User: The target is Enhancer of rudimentary homolog, from Sporadotrichida.

Target sequence: MNSSVQDRKIAAESNKGHTILLLQFTPDDNSRTFLDYDDIYKCVDGLCQLYEQKLKVSNPGQNEVQYDVNALFQYLDSLKDLGCLVYNANIKGYEPKSREWIKGQIYNSLKGQATQ

Starting binder: NFLEELEEQNFNDIIEVLEHWKGRLSDEELQKLLKIVFKHLWEEAIEEIEEEIEDEEEREKAEEEYKKLMKKYFKSLLDELEELEKKQ

Predicted starting complex, target first:
């Protein structure tokens, strides 16, 4: 069943909207910041890149880093605070999402890549 | 009309998150965050009003009503953003 380009655009916007990632790296208050992304998929990529950068700093002299999803999740659990706001056009606002929801999105993204 | 579909409880959910993070961000980061959220909410609302309402007078009325709702719900945060912009 084919949908119109407009119908696909509307569905994508309502499910994958502007994402504001809110994070605090350590208990130190000056480690708080936010990042924003066009959608949750870009946010997932951004979180992976943040972890990869941490690994490079922790292992200077290594040109590549390797990790599994469990290591990434342990890193995300180590953050003092983590959450996001995801825009949803159906409700005309942002939906707050938890650390566990974010981990689910990462898992689903990686699982989808492996099975396709 | 457009505003009848708006879920005003979501504004309260957004406020709760922003108030939680307000005490954890620097003044500079808070200013950036509030501007991004309010700009995006406004731009999305305007875009949808323009798509759904053909009459210009009715569009202007819907825009003013949305602005009043934003000011009603986000008053404290908007006042704080205004004060942050004065400090620059």
């Amino acid at each position: 069943m084919n949908s119109s380009v407009q119908d696909r655009k509307i569905a994508a916007e309502s499910n994958k909207g502007h994402t504001i990632l809110l994070l605090q790296f350590t208990p130190d208050d000056n480690s708080r910041t936010f990042l924003d992304y066009d959608d949750i998929y870009k946010c997932v990529d951004g979180l992976c890149q943040l972890y990869e950068q941490k690994l490079k700093v922790s292992n200077p002299g290594q040109n590549e880093v390797q990790y599994d999803v469990n290591a990434l999740f342990q890193y995300l659990d180590s953050l003092k605070d983590l959450g996001c706001l995801v825009y949803n056009a159906n409700i005309k606002g942002y939906e707050p999402k938890s650390r566990e929801w974010i981990k689910g999105q990462i898992y689903n993204s990686l699982k989808g890549q492996a099975t396709q | 009309n457009f505003l009848e579909e708006l879920e005003e409880q979501n504004f309260n959910d957004i406020i709760e998150v922003l108030e939680h993070w307000k005490g954890r961000l620097s003044d500079e980061e808070l200013q950036k965050l509030l501007k991004i959220v309010f700009k995006h909410l406004w731009e999305e609302a305007i875009e949808e009003i323009e798509e759904e309402i053909e009459d210009e007078e009715e569009r202007e009325k819907a825009e003013e009503e949305y602005k009043k709702l934003m000011k009603k719900y986000f008053k404290s945060l908007l006042d704080e953003l205004e004060e942050l912009e004065k400090k620059q």

Reply: All structures and outcomes here are computed predictions, not measurements.

User: The first mutant changes binder Phe2 to Tyr and Leu41 to Glu. Phe2 rests against target Lys92, and Leu41, in helix 2, against target Tyr87 and Tyr94. What happens?

Reply: It is expected to be a much weaker binder than the starting design, which remains the parent. No reliable complex emerges. Burying a charge against two aromatic rings is the likeliest cost.

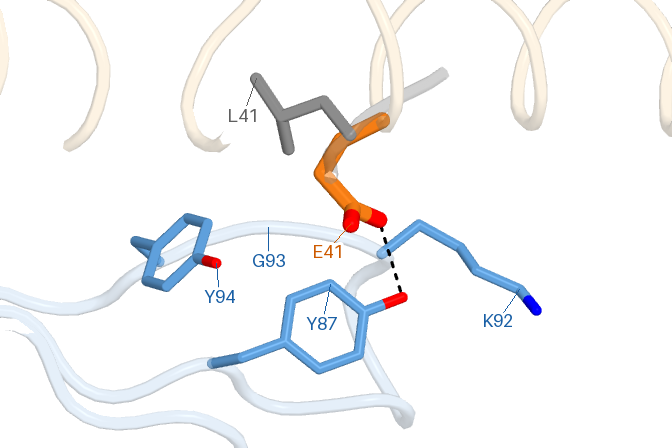
Leu41 to Glu near target Tyr87 and Tyr94, with the old side chain gray, the new one orange and target residues blue. The close-ups each come from a single predicted structure, whose polar contacts are dashed; only those that persist from model to model count as bonds in the text.

User: What about Ile14 to Val with Gly23 to Ile, both in helix 1? Ile14 touches target Tyr94, while Gly23 has no lasting contact.

Reply: A much weaker binder is expected, again with no dependable placement. Valine may fall short of the tyrosine, or isoleucine may strain the backbone where glycine was.

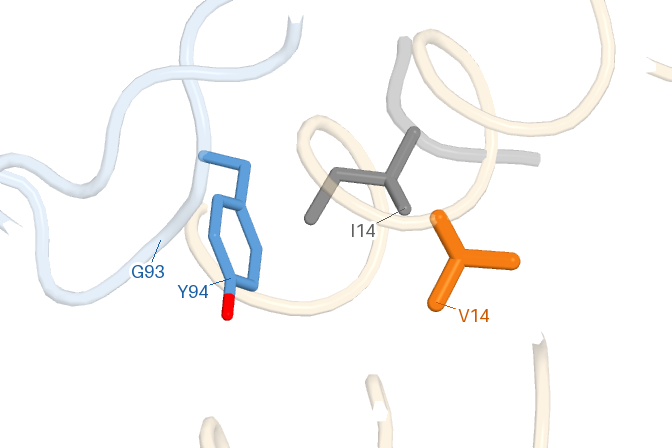
Ile14 to Val, overlaid on the parent's pose, beside target Gly93 and Tyr94.

User: And Phe2 to Tyr with Glu29 to Asp? Phe2 meets target Lys92, and Glu29, in helix 2, hydrogen-bonds to target Thr33.

Reply: This mutant is expected to be a much stronger binder and becomes the parent. Tyr2 stays against Lys92, Asp29 only grazes the target, and binder Ile14 now reaches target Leu85. These contacts hardly explain so large a gain, but the result points to Glu41 as the first mutant's problem.

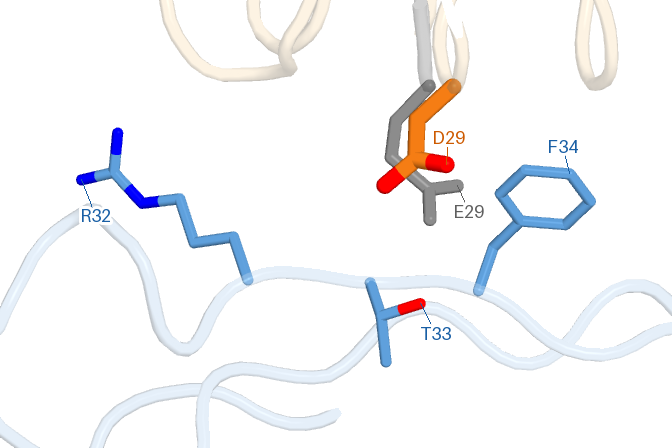
Glu29 to Asp beside target Arg32, Thr33 and Phe34.

User: How do Glu5 to Ser and Glu44 to Arg fare? Loop residue Glu5 forms a salt bridge with target Lys92, and Glu44 lies against target Tyr87.

Reply: They are expected to make a weaker binder. Arg44 keeps the tyrosine contact, but Ser5 offers Lys92 only a hydrogen bond. Removing two acids from around that lysine probably reduces electrostatic attraction.

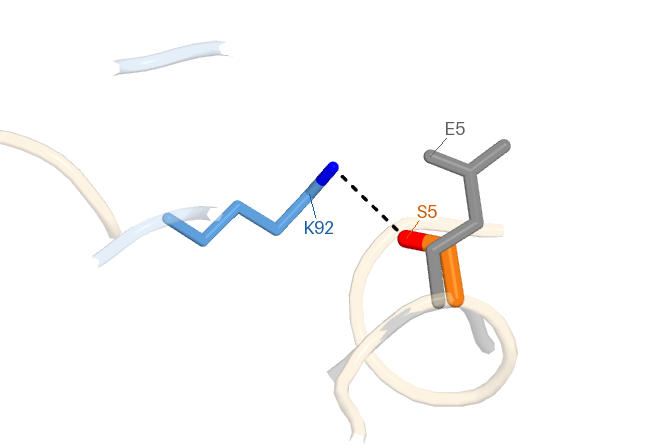
Glu5 to Ser beside target Lys92.

User: Suppose Trp21 goes to Phe and Leu33 to Ala. Trp21 covers target Leu22, Leu23 and Arg32, and Leu33 meets target Ile20 and Phe34.

Reply: Expect a much weaker binder. The binder shifts, with Phe21 against target Ile20, Leu22 and Leu85, and Ala33 retaining only Phe34. Two smaller side chains probably underfill this hydrophobic surface.

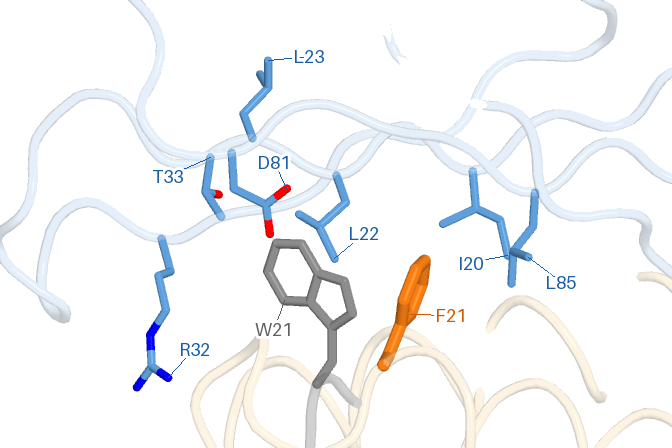
Trp21 to Phe among target Ile20, Leu22, Leu23, Arg32 and Leu85.

User: What of Tyr2 to Asp with Arg24 to Glu? Tyr2 touches target Lys92, and Arg24 lies against target Arg32 despite their like charges.

Reply: The result is expected to be a much weaker binder. No trustworthy complex is predicted, so contacts cannot explain it. Placing acids near basic target residues is apparently not enough.

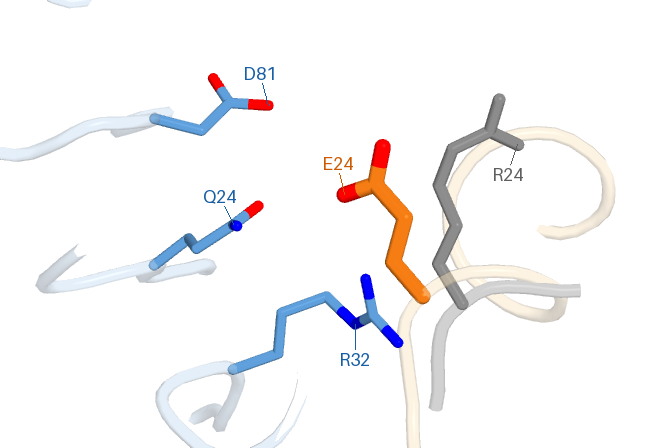
Arg24 to Glu near target Gln24, Arg32 and Asp81.

User: Next are Leu33 to Ala and Leu41 to His. The first leucine contacts target Ile20 and Phe34, the second target Tyr87 and Tyr94.

Reply: This pair is expected to give a much weaker binder. Ala33 loses Ile20, and His41 merely brushes the tyrosines. A tiny side chain and a polar ring likely loosen helix 2 at two places.

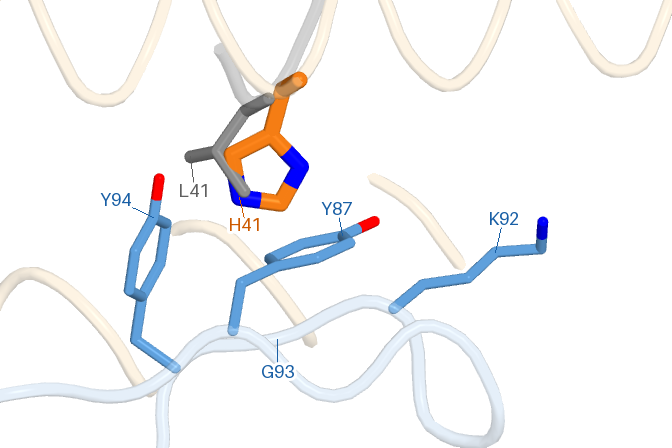
Leu41 to His near target Tyr87, Lys92 and Tyr94.

User: How about Leu6 to Phe and Val37 to Leu? Leu6 rests on target Lys92, and Val37 just skims target Ile20 and Tyr94.

Reply: The mutant is expected to be a weaker binder. Leu37 fits more closely against both partners, but Phe6 finds no stable contact and binder Glu5 loses its salt bridge. Losses around Lys92 may outweigh the added packing.

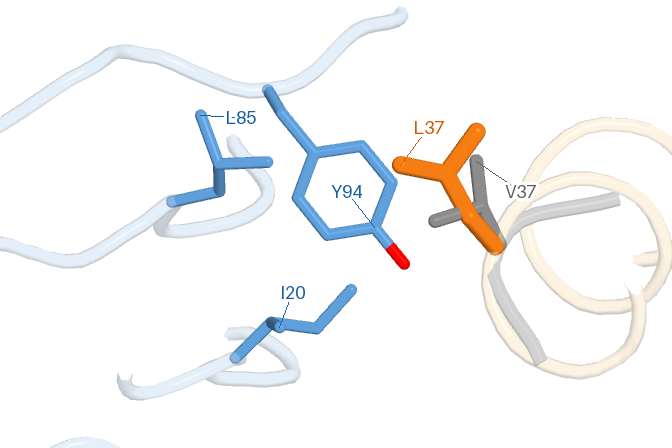
Val37 to Leu among target Ile20, Leu85 and Tyr94.

User: And Leu6 to Glu with Leu41 to Ile? Leu6 touches target Lys92, and Leu41 spans target Tyr87 and Tyr94.

Reply: A much weaker binder is expected. Glu6 moves to target Ile91, and Ile41 keeps only Tyr94. Isoleucine branches closer to the backbone, so leucine's shape may matter as well as its hydrophobicity.

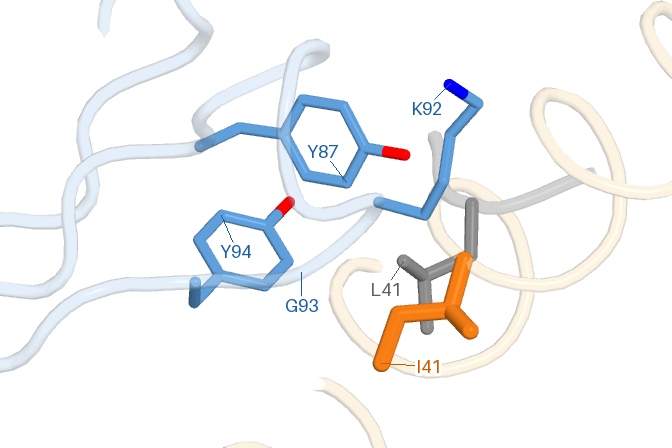
Leu41 to Ile near target Tyr87 and Tyr94.

User: What follows from Glu5 to Lys and Arg24 to Lys? Glu5 pairs with target Lys92, and Arg24 leans on target Arg32.

Reply: Together they are expected to yield a much weaker binder. Lys24 keeps Arg32, hydrogen-bonds to target Gln24 and forms a salt bridge with target Asp81. Lys5, however, loses contact, plausibly repelled by Lys92.

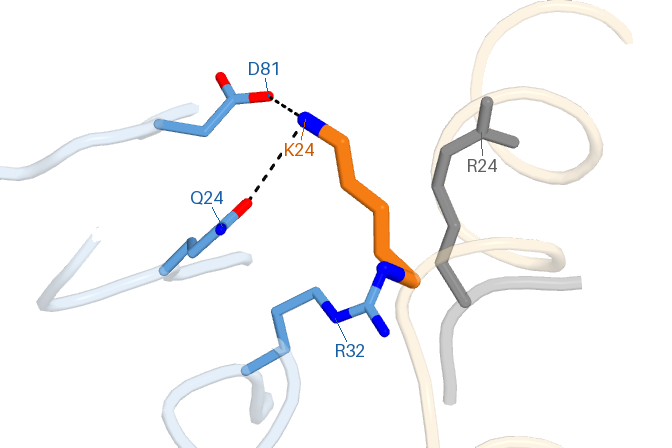
Arg24 to Lys among target Gln24, Arg32 and Asp81.

User: Consider Asn10 to Phe with His40 to Thr. Asn10 hydrogen-bonds to the backbone of target Ile91, and His40 sits against target His18 and Tyr87.

Reply: That is expected to be a weaker binder. Thr40 hydrogen-bonds to target His18 and Tyr94, but Phe10 makes no persistent contact and the binder repositions. Phenylalanine's ring cannot replace the amide's hydrogen bond, which may contribute.

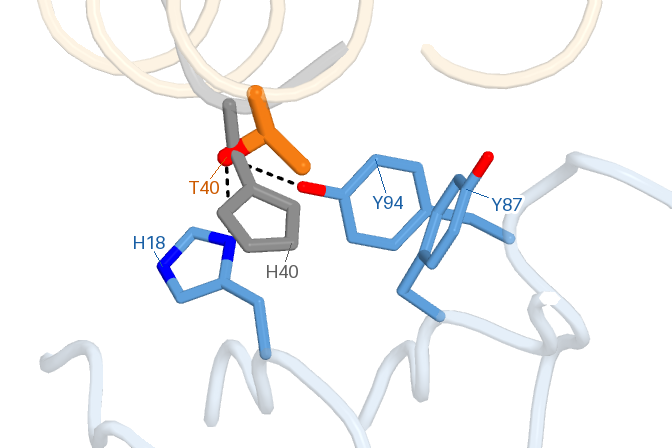
His40 to Thr beside target His18, Tyr87 and Tyr94.

User: What about Asp29 to Ile and Leu41 to Gly? Asp29 grazes target Arg32, Thr33 and Phe34, while Leu41 lies on target Tyr87 and Tyr94.

Reply: Expect a much weaker binder. Ile29 settles against Phe34, but Gly41 scarcely reaches the tyrosines and the binding position shifts. Glycine probably leaves a gap and may destabilize the helix.

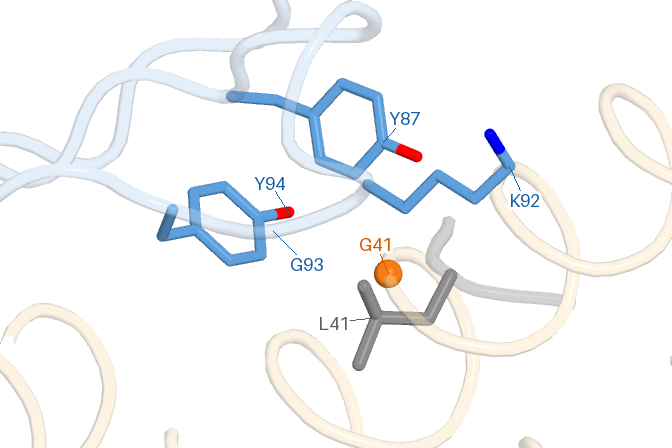
Leu41 to Gly near target Tyr87 and Tyr94.

User: And Arg24 to Ala with Lys32 to Tyr? Binder Arg24 contacts target Arg32, and binder Lys32 contacts target Phe34.

Reply: This one is expected to be a much weaker binder. Both contacts survive and Tyr32 adds a hydrogen bond to target Asp36, though binder Asn10 loses its bond to target Ile91. The contacts offer no clear reason for so large a drop.

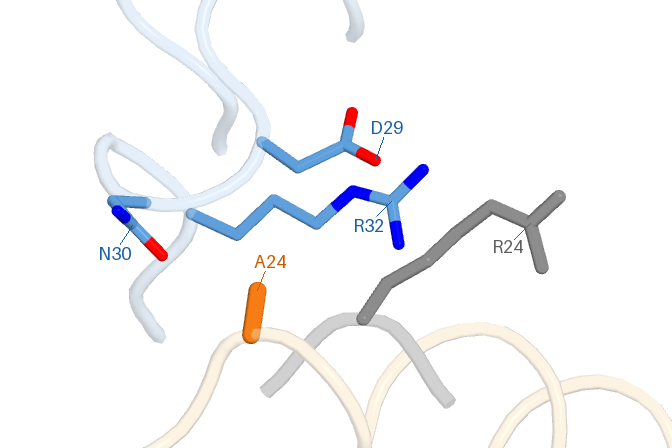
Arg24 to Ala near target Asp29, Asn30 and Arg32.

User: How does Lys32 to Arg with His40 to Gln compare? Lys32 touches target Phe34, and His40 target His18 and Tyr87.

Reply: It is expected to be a much weaker binder than the parent. The new arginine keeps Phe34, while Gln40 trades Tyr87 for target Tyr94. Histidine's ring may suit this aromatic cluster better than a flexible amide.

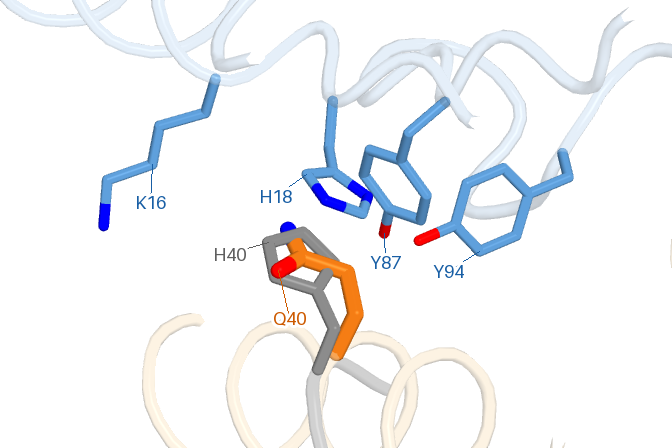
His40 to Gln among target His18, Tyr87 and Tyr94.

User: What of Glu5 to Tyr with His40 to Glu? Glu5 has its salt bridge to target Lys92, and His40 its contacts with target His18 and Tyr87.

Reply: The expectation is a much weaker binder. Tyr5 holds no regular contact, and Glu40 touches only target Tyr94. Losing a charge pair while putting an acid among aromatic rings could both hurt.

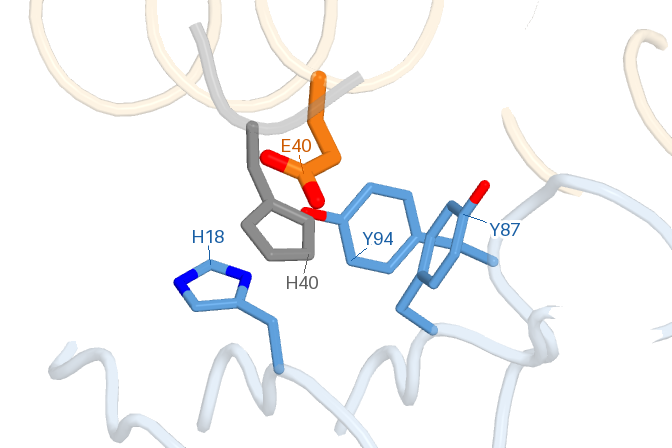
His40 to Glu near target His18, Tyr87 and Tyr94.

User: Now take Asp13 to Asn and Ile14 to Leu. Asp13 rests on target Pro96, and Ile14 on target Leu85 and Tyr94.

Reply: This mutant is expected to be a stronger binder and takes over as the parent. Both positions keep their partners, and binder Asn10 adds packing against target Ile91. A neutral amide may suit proline better, and leucine favors helices, but neither edit can be credited alone.

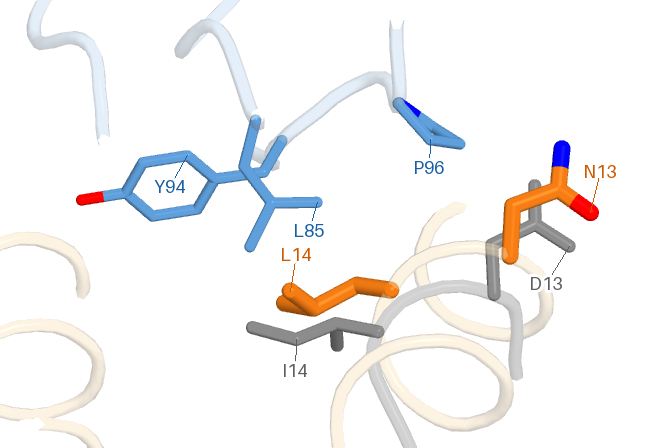
Ile14 to Leu and Asp13 to Asn beside target Leu85, Tyr94 and Pro96.

User: What about Gly23 to Asp and Ser26 to Leu? Both lie around the turn between the helices, without lasting target contacts.

Reply: They are expected to produce a much weaker binder. Asp23 makes a backbone hydrogen bond to target Arg32 and Leu26 only brushes the target, while the binder shifts and Asn10 leaves target Ile91. The turn may depend on its small residues.

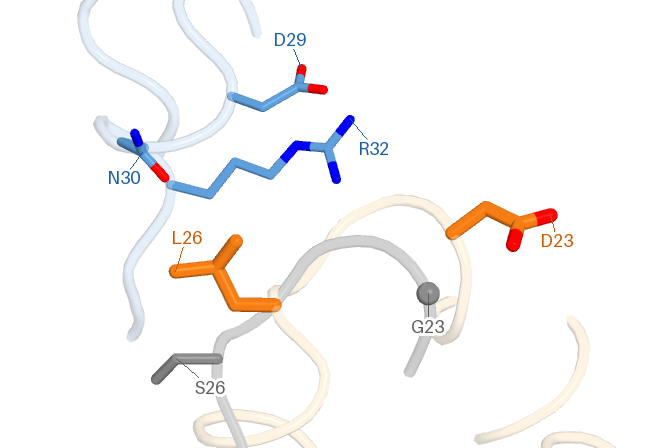
Ser26 to Leu and Gly23 to Asp near target Asp29, Asn30 and Arg32.

User: And Leu3 to Ala with Leu33 to Ala? Leu3 has no regular target contact, while Leu33 meets target Ile20 and Phe34.

Reply: A much weaker binder is expected. Ala3 stays clear of the target, Ala33 again loses Ile20, and the binder moves. All three mutants with Ala33 fare poorly, suggesting that leucine's reach matters here.

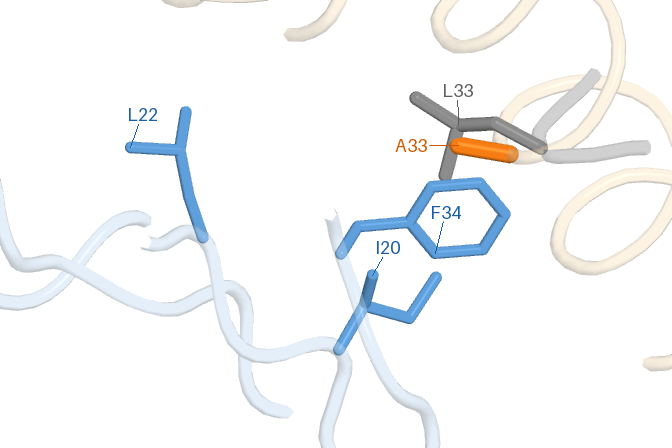
Leu33 to Ala beside target Ile20, Leu22 and Phe34.

User: Which design comes out best, and what does this target want?

Reply: The best carries Phe2 to Tyr, Asp13 to Asn, Ile14 to Leu and Glu29 to Asp. It has a confidently modelled interface and is expected to be a much stronger binder than the start.

Final binder: NYLEELEEQNFNNLIEVLEHWKGRLSDEDLQKLLKIVFKHLWEEAIEEIEEEIEDEEEREKAEEEYKKLMKKYFKSLLDELEELEKKQ

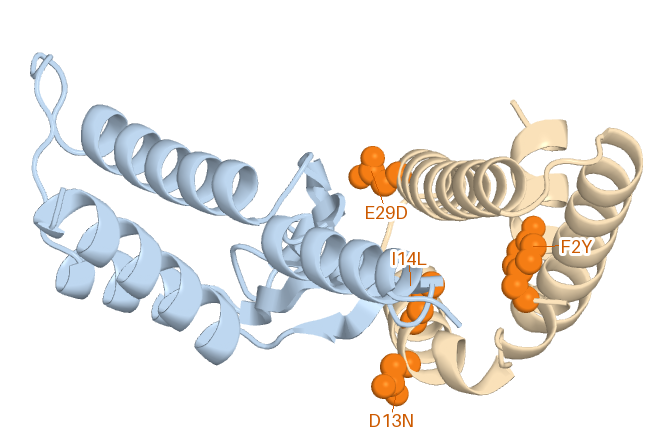
The final complex, with the target pale blue, the binder pale orange and the changed side chains as orange spheres.

The predictions favor two helices laying well-fitted hydrophobic side chains across the target's strands. In helix 1, Leu14 covers target Leu85 and Tyr94, Val17 meets target Leu85 and Pro96, and bulky Trp21 covers target Leu22, Leu23 and Arg32. In helix 2, Leu33 reaches target Ile20 and Phe34, Leu41 spans target Tyr87 and Tyr94, and the His40 ring joins those tyrosines and target His18.

At the edges, they favor amides at binder positions 10 and 13, against target Ile91 and Pro96, and Leu6 against target Lys92. They also favor keeping binder Glu5, Gly23, Arg24 and Lys32, though contacts explain these less well.

Because the edits come in pairs, single-position lessons remain inferences. The clearest things to avoid are shrinking Leu33, replacing Leu41 or His40, and trading established packing for extra hydrogen bonds or salt bridges.